# Side-chain replacements in a minibinder against ribosome-binding factor A

The target, ribosome-binding factor A from unclassified Candidatus Dependentiae (possibly one domain of the protein): MRSTVQDIKRRQKESLLYREISKLFLEVALDNPGFQSLFINKVVLSPDKGLCTVYFYSPKGIDFFKTQLEALKLFKPSLRKALSQTINSRRVPQIVFAFDSQLEKQEHIEQLLDQIKQEND

The starting design, a three-helix minibinder of 68 residues: ERSRRFRAEIFRILARYLQLMIARFGKKDDPEARRRFRALMRRAIRAFARQDIHELLRILDELAEILQ

Predicted structure:
Amino acid sequence: MRSTVQDIKRRQKESLLYREISKLFLEVALDNPGFQSLFINKVVLSPDKGLCTVYFYSPKGIDFFKTQLEALKLFKPSLRKALSQTINSRRVPQIVFAFDSQLEKQEHIEQLLDQIKQEND
Amino acid sequence: ERSRRFRAEIFRILARYLQLMIARFGKKDDPEARRRFRALMRRAIRAFARQDIHELLRILDELAEILQ
């Protein structure tokens, strides 16, 4: 089945949300040691675009993620405010944080970076 | 459309690399290296947000030198 126009638009908004959320999380992780072992794997927007789930991975596992969940919730208002400055504030989705237990292995990231460098030299 | 999907995947890879660098840096005790790393990383995050791939890749090379 070909993707519908609505599916394409949802994935485009997911990409925008991923970049903006990643920007904010990276900035916060610089000063938050607990966040330095958390990786954003993907962002999934609900079909009605009202709910954005941020999926994290950690080499320290899901129990470590749970120890950071309260701290992540404290950053949610700042995250929503930053998103409202980038997209229409009426269309900022509700944000939830989850652990991605089915994460692809994060391997060969430096090899993939080298490929990106070659294509952009 | 294919170009947009390919570009989004590139930025996903770049974000993961930045996250990895932050995780690796947490083991460095040198105050001067810590200050330099933070400054370079903030520039890298801004380049990432602007989708400035060339600037981001250049900064990543500098960051890799600090982590060695």

The site centered on a target helix bearing Y18, L26 and L30, with the charged R19, K23, E27 and D31 along the same stretch. Binder helices 1 and 2 covered this surface, and helix 1 also reached the target strand at F39, I40 and N41. Binder helices 1 and 3 met another target helix at I109, L112, L113, I116 and K117.

All structures and effects described here were computed, and none was confirmed by experiment. A script chose the replacements. Each candidate was built on and compared with the current lead, initially the starting design.

## The target surface from R19 to F39

M41F, in binder helix 2, outperformed the starting design in silico. Methionine had touched target L30, whereas phenylalanine reached both L26 and L30. Binder F25 and F37 also gained contact with L30, while binder Q19 lost target L26 and binder I22 lost target L26 and Q36. The broad ring probably covered the two leucines more fully than the flexible methionine had. This candidate became the current lead.

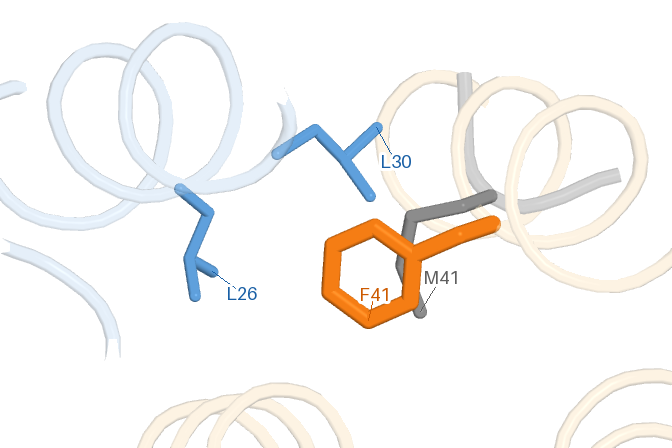
M41F beside target L26 and L30, with the old side chain in gray, the new one in orange and target residues in blue. Each close-up shows one of several predicted models, with close polar atoms joined by dashes; only those that persist from model to model count as bonds in the text.

F11L, in helix 1, brought a large predicted loss. The phenylalanine had only grazed target R19, and the leucine variant could not be placed reliably on the target. So slight a contact did not explain the result, although the ring may have supported the binder's own fold.

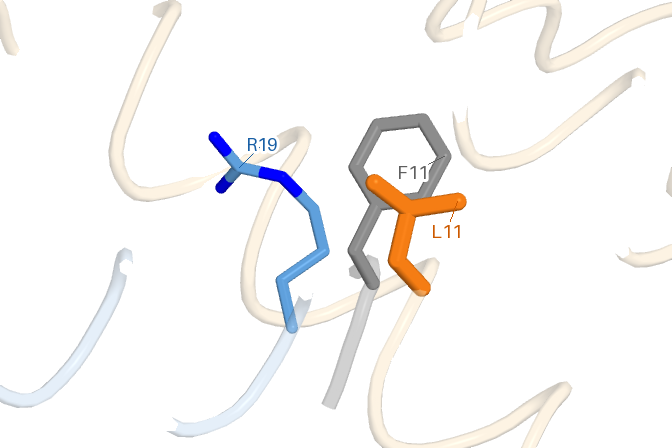
F11L near target R19, with the variant laid onto the earlier design's pose.

I22T, further along helix 1, underperformed by a wide margin in silico. Isoleucine had rested against target A29 and L30, and with threonine no dependable complex emerged. A shorter side chain bearing a hydroxyl group was presumably a poor cover for this nonpolar patch.

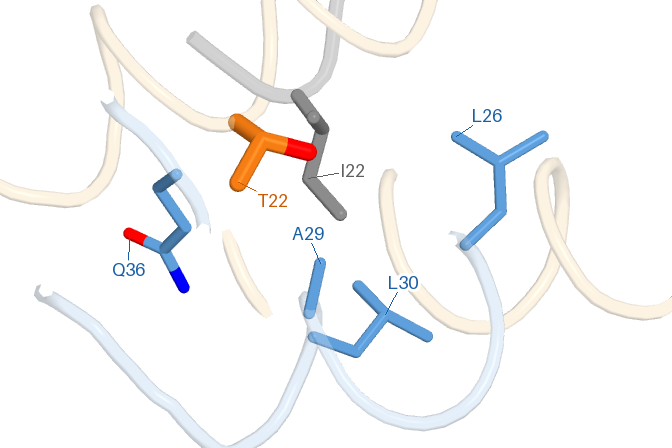
I22T overlaid on the earlier pose, near target L26, A29, L30 and Q36.

The neighboring replacement A23D was predicted to be severely damaging. Binder A23 had made only glancing contact with target Q36 and F39, and the variant's binding mode was uncertain. Aspartate may have brought a charge too close to the F39 ring, where it would lose water without gaining a partner.

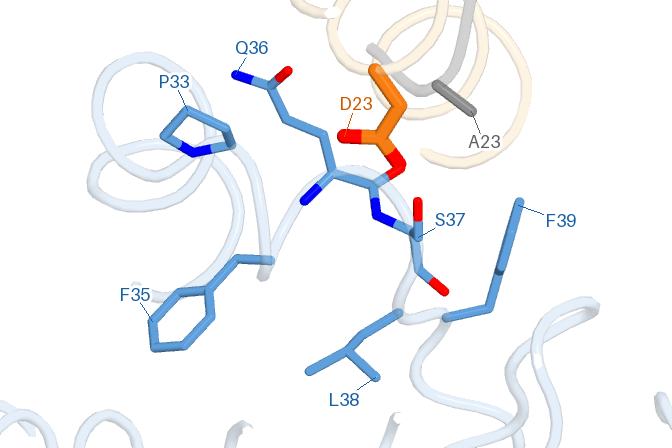
A23D superimposed on the earlier pose, beside target P33 and F35 through F39.

R38W, in helix 2, produced a large predicted loss. Arginine had donated a hydrogen bond to the backbone of target L30 and formed a salt bridge with target D31. The variant had no credible placement. Tryptophan is neutral and rigid, so it probably could not replace this polar anchor at the edge of the leucine patch.

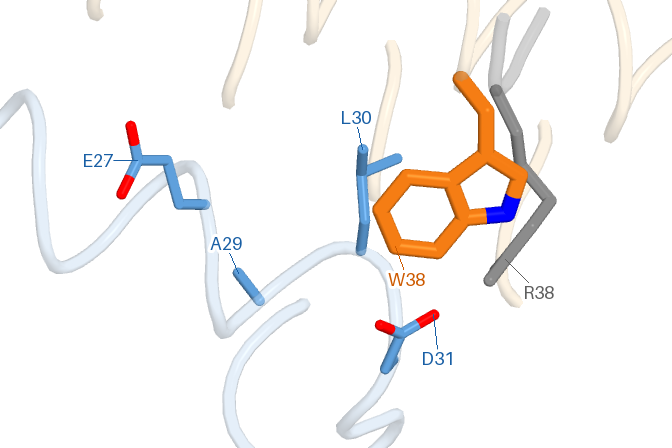
R38W set onto the earlier pose, with target E27, A29, L30 and D31.

With F25T, in helix 1, the candidate fell far behind the current lead in silico. The phenylalanine had lain against target L30 and Q36, and the threonine variant found no well-defined position. Removing the ring likely uncovered part of L30, which a small polar side chain could not shield.

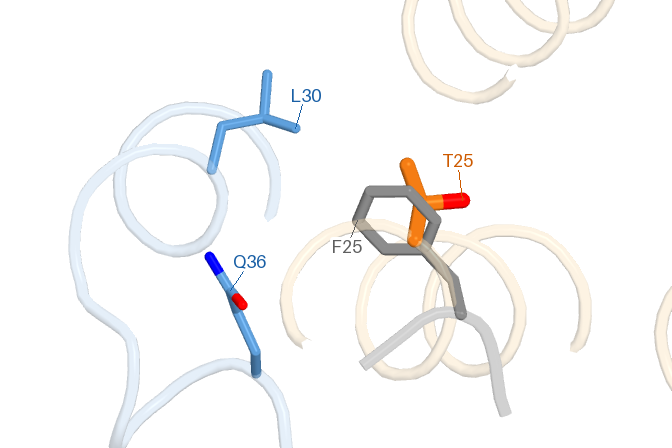
F25T beside target L30 and Q36.

A49I, in helix 2, was predicted to be strongly damaging. Alanine had sat against target K23, and the model could not dock the isoleucine variant with confidence. A bulky side chain that branches next to the backbone may have crowded the lysine.

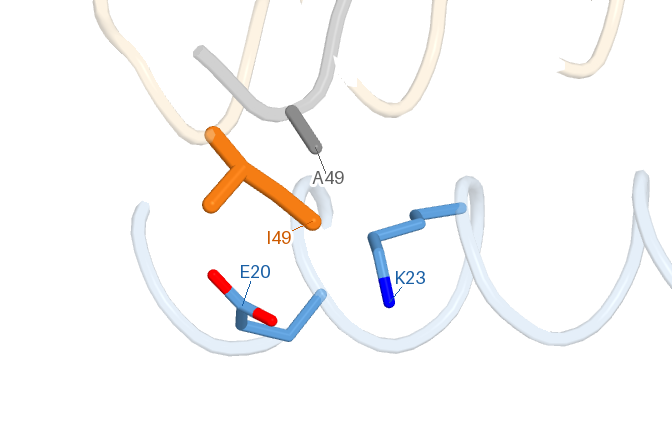
A49I laid onto the earlier pose, near target E20 and K23.

A large predicted loss also followed I45R, one turn earlier in that helix. Isoleucine had contacted target L26 and E27, and no reliable arrangement was found with arginine. Although arginine could in principle pair with E27, the position appeared to need nonpolar contact with L26. Nearby target K23 may also have repelled the added charge.

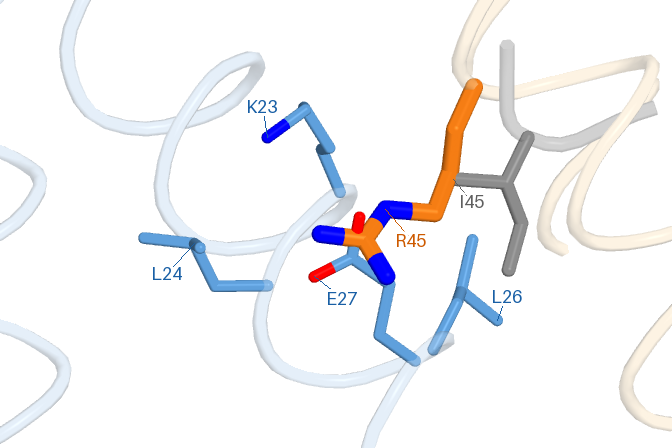
I45R overlaid on the earlier pose, among target K23, L24, L26 and E27.

## Around target Y18 and I116

R12V, in helix 1, greatly underperformed the current lead in silico. Arginine had lain along target Y18 and formed a salt bridge with target E104, whereas the variant's placement was unresolved. Valine has neither the length nor the charge for that double role, which plausibly accounted for the loss.

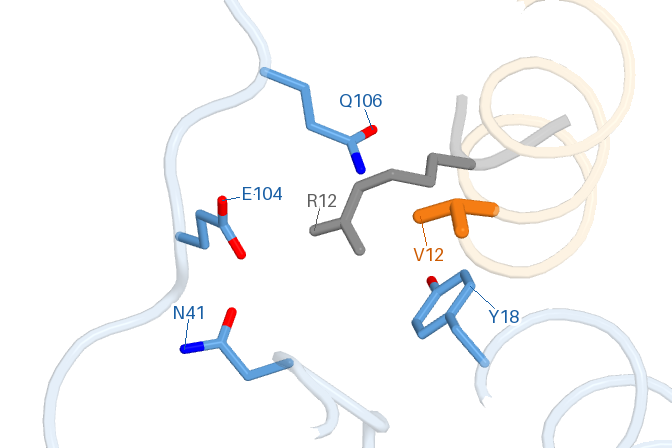
R12V superimposed on the earlier pose, with target Y18, N41, E104 and Q106.

I10M, in the same helix, was predicted to be tolerated, with essentially no change. Methionine kept the contact that isoleucine had made with target I116. Binder I53 and H54 regained a contact and a backbone hydrogen bond, respectively, with target N120, without evident benefit. Either nonpolar side chain seemed adequate, and the current lead kept I10.

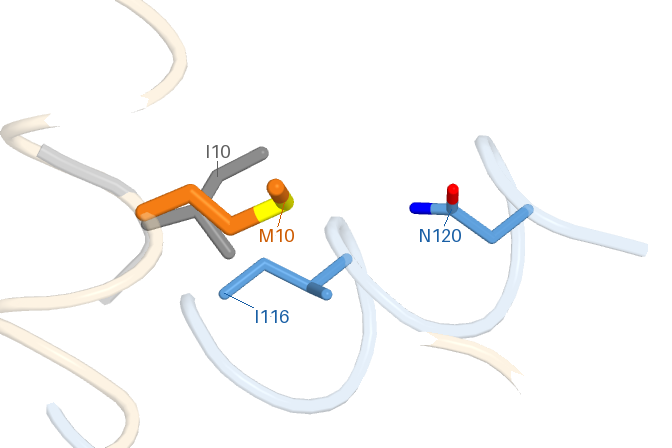
I10M beside target I116 and N120.

A15E+L57K gave a large predicted loss. Binder A15, in helix 1, had touched target Y18, and binder L57, in helix 3, had touched target I116 and K117. The variant yielded no trustworthy complex. Glutamate may have crowded the tyrosine, and lysine may have been repelled by K117, but the two effects could not be separated.

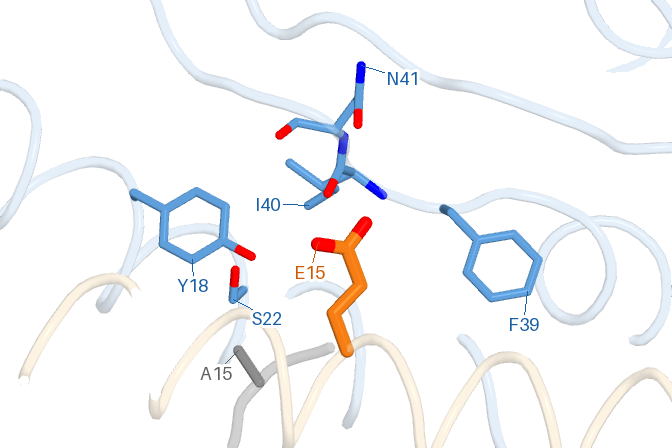
A15E laid onto the earlier pose, near target Y18, S22, F39, I40 and N41.

R12Y was predicted to be highly damaging. The arginine's contacts with target Y18 and E104 gave way to an uncertain binding mode. Tyrosine offered more surface than valine but still no positive charge. Together, the two replacements suggested that the position favored a long, flexible, cationic side chain.

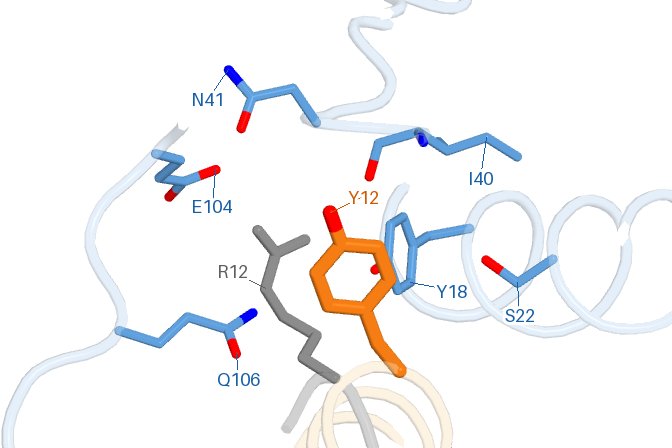
R12Y set onto the earlier pose, with target Y18, S22, I40, N41, E104 and Q106.

A15Y underperformed heavily in silico. Where alanine had touched only target Y18, tyrosine reached Y18, S22 and L26. In helix 2, binder I45 gained contact with target K23 and binder F48 lost it. The added contacts did not account for the loss, but the ring may have wedged into a close fit and disturbed its surroundings.

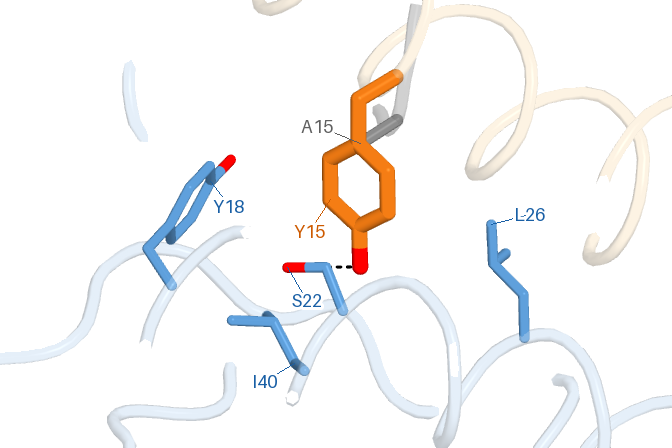
A15Y among target Y18, S22, L26 and I40.

A15Q likewise led to a large predicted loss. The alanine's contact with target Y18 was exchanged for a complex that could not be modelled confidently. A flexible, neutral side chain had now fared poorly, as had an aromatic one, pointing to limited room at binder position 15.

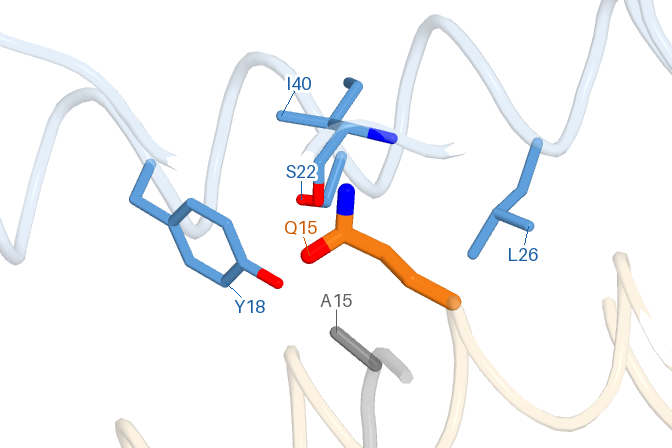
A15Q overlaid on the earlier pose, near target Y18, S22, L26 and I40.

## Target L26, A29 and L30

I22A+F41L was predicted to be very damaging. Binder I22 had covered target A29 and L30, and binder F41 had covered target L26 and L30. The variant lacked a reliable placement. Both new side chains were nonpolar but smaller, so the patch was probably left underfilled, though neither replacement could be blamed individually.

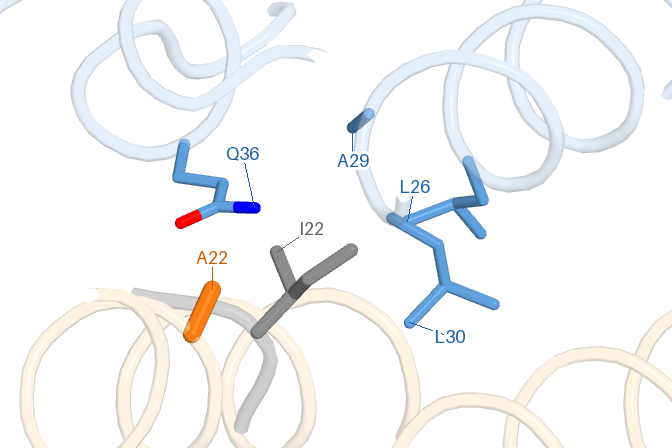
I22A superimposed on the earlier pose, with target L26, A29, L30 and Q36.

I22L outperformed the current lead in silico. Leucine retained the isoleucine's contacts with target A29 and L30 and added one with target L26. The two side chains are equal in size, but leucine branches farther from the backbone and suits a helix better, which may have improved the fit. The candidate became the current lead, carrying M41F+I22L.

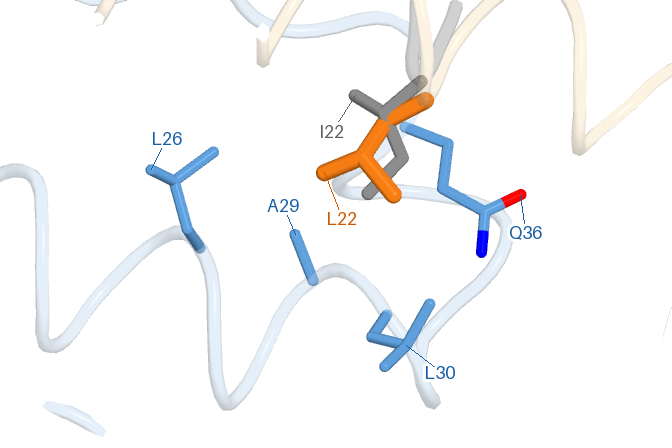
I22L beside target L26, A29, L30 and Q36.

## Target K23 and the helix bearing L113

Y17K+A49G yielded a predicted gain. In helix 1, tyrosine had contacted target I109 and L113. Lysine gave up I109, kept L113 and reached target E110, forming a salt bridge with it. In helix 2, glycine only brushed target K23, against which alanine had rested. Binder I13 also gained contact with target L113, and the intermittent salt bridge between binder R12 and target E104 reappeared.

Lysine's nonpolar stem and charged tip plausibly suited the adjacent leucine and glutamate, and glycine may have left more room for K23. Neither replacement was examined alone, so the gain belonged to the pair, and both were carried forward.

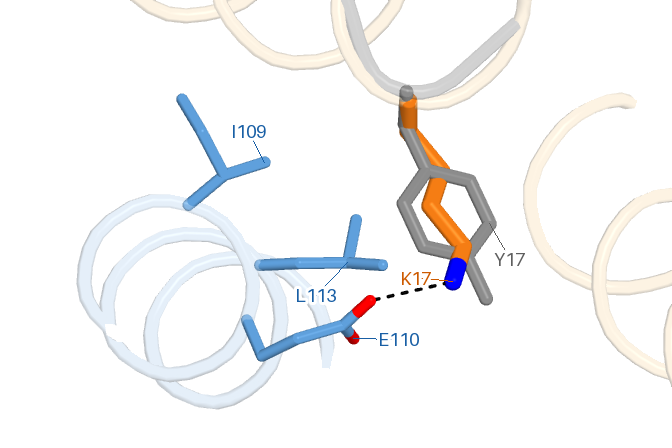
Y17K beside target I109, E110 and L113.

## The complete interface

The best design overall carried Y17K+I22L+M41F+A49G: ERSRRFRAEIFRILARKLQLMLARFGKKDDPEARRRFRALFRRAIRAFGRQDIHELLRILDELAEILQ

It far outperformed the starting design in silico, and its interface was predicted with confidence. Binder L22 still contacted target A29 and L30 in this model, but its contact with L26 was absent.

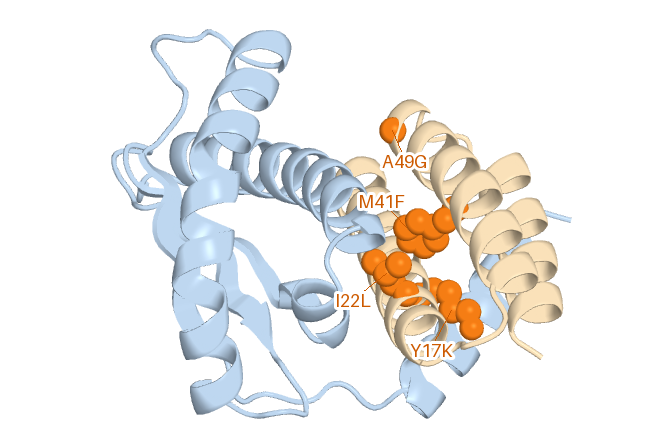
The final complex, with the target in pale blue, the binder in pale orange and side chains that differ from the start as orange spheres.

The predictions favored generous nonpolar coverage of target L26, A29 and L30. This came from leucine at binder position 22, phenylalanine at 25 and 41, and isoleucine at 45, supported by binder L18 and F37. At target I116, binder position 10 accepted isoleucine or methionine. Binder F11, next to target R19, was preferred to leucine for reasons that remained unclear.

Around these surfaces, the models favored long cationic side chains facing the target's acidic residues: binder R38 at D31, binder R12 at Y18 and E104, and, on the evidence of a paired replacement, binder K17 at E110. Other polar contacts persisted without being varied. Binder R42 paired with target D31, binder D61 paired with target K117, and binder R16 and Q19 formed hydrogen bonds to the target strand.

Close approaches appeared to call for small residues, with alanine at binder positions 15 and 23 and alanine or glycine at 49. The predictions argued against adding bulk opposite target Y18 or K23, placing an acid at binder position 23, removing the arginines at 12 and 38, or covering the target's leucine patch with smaller or polar side chains.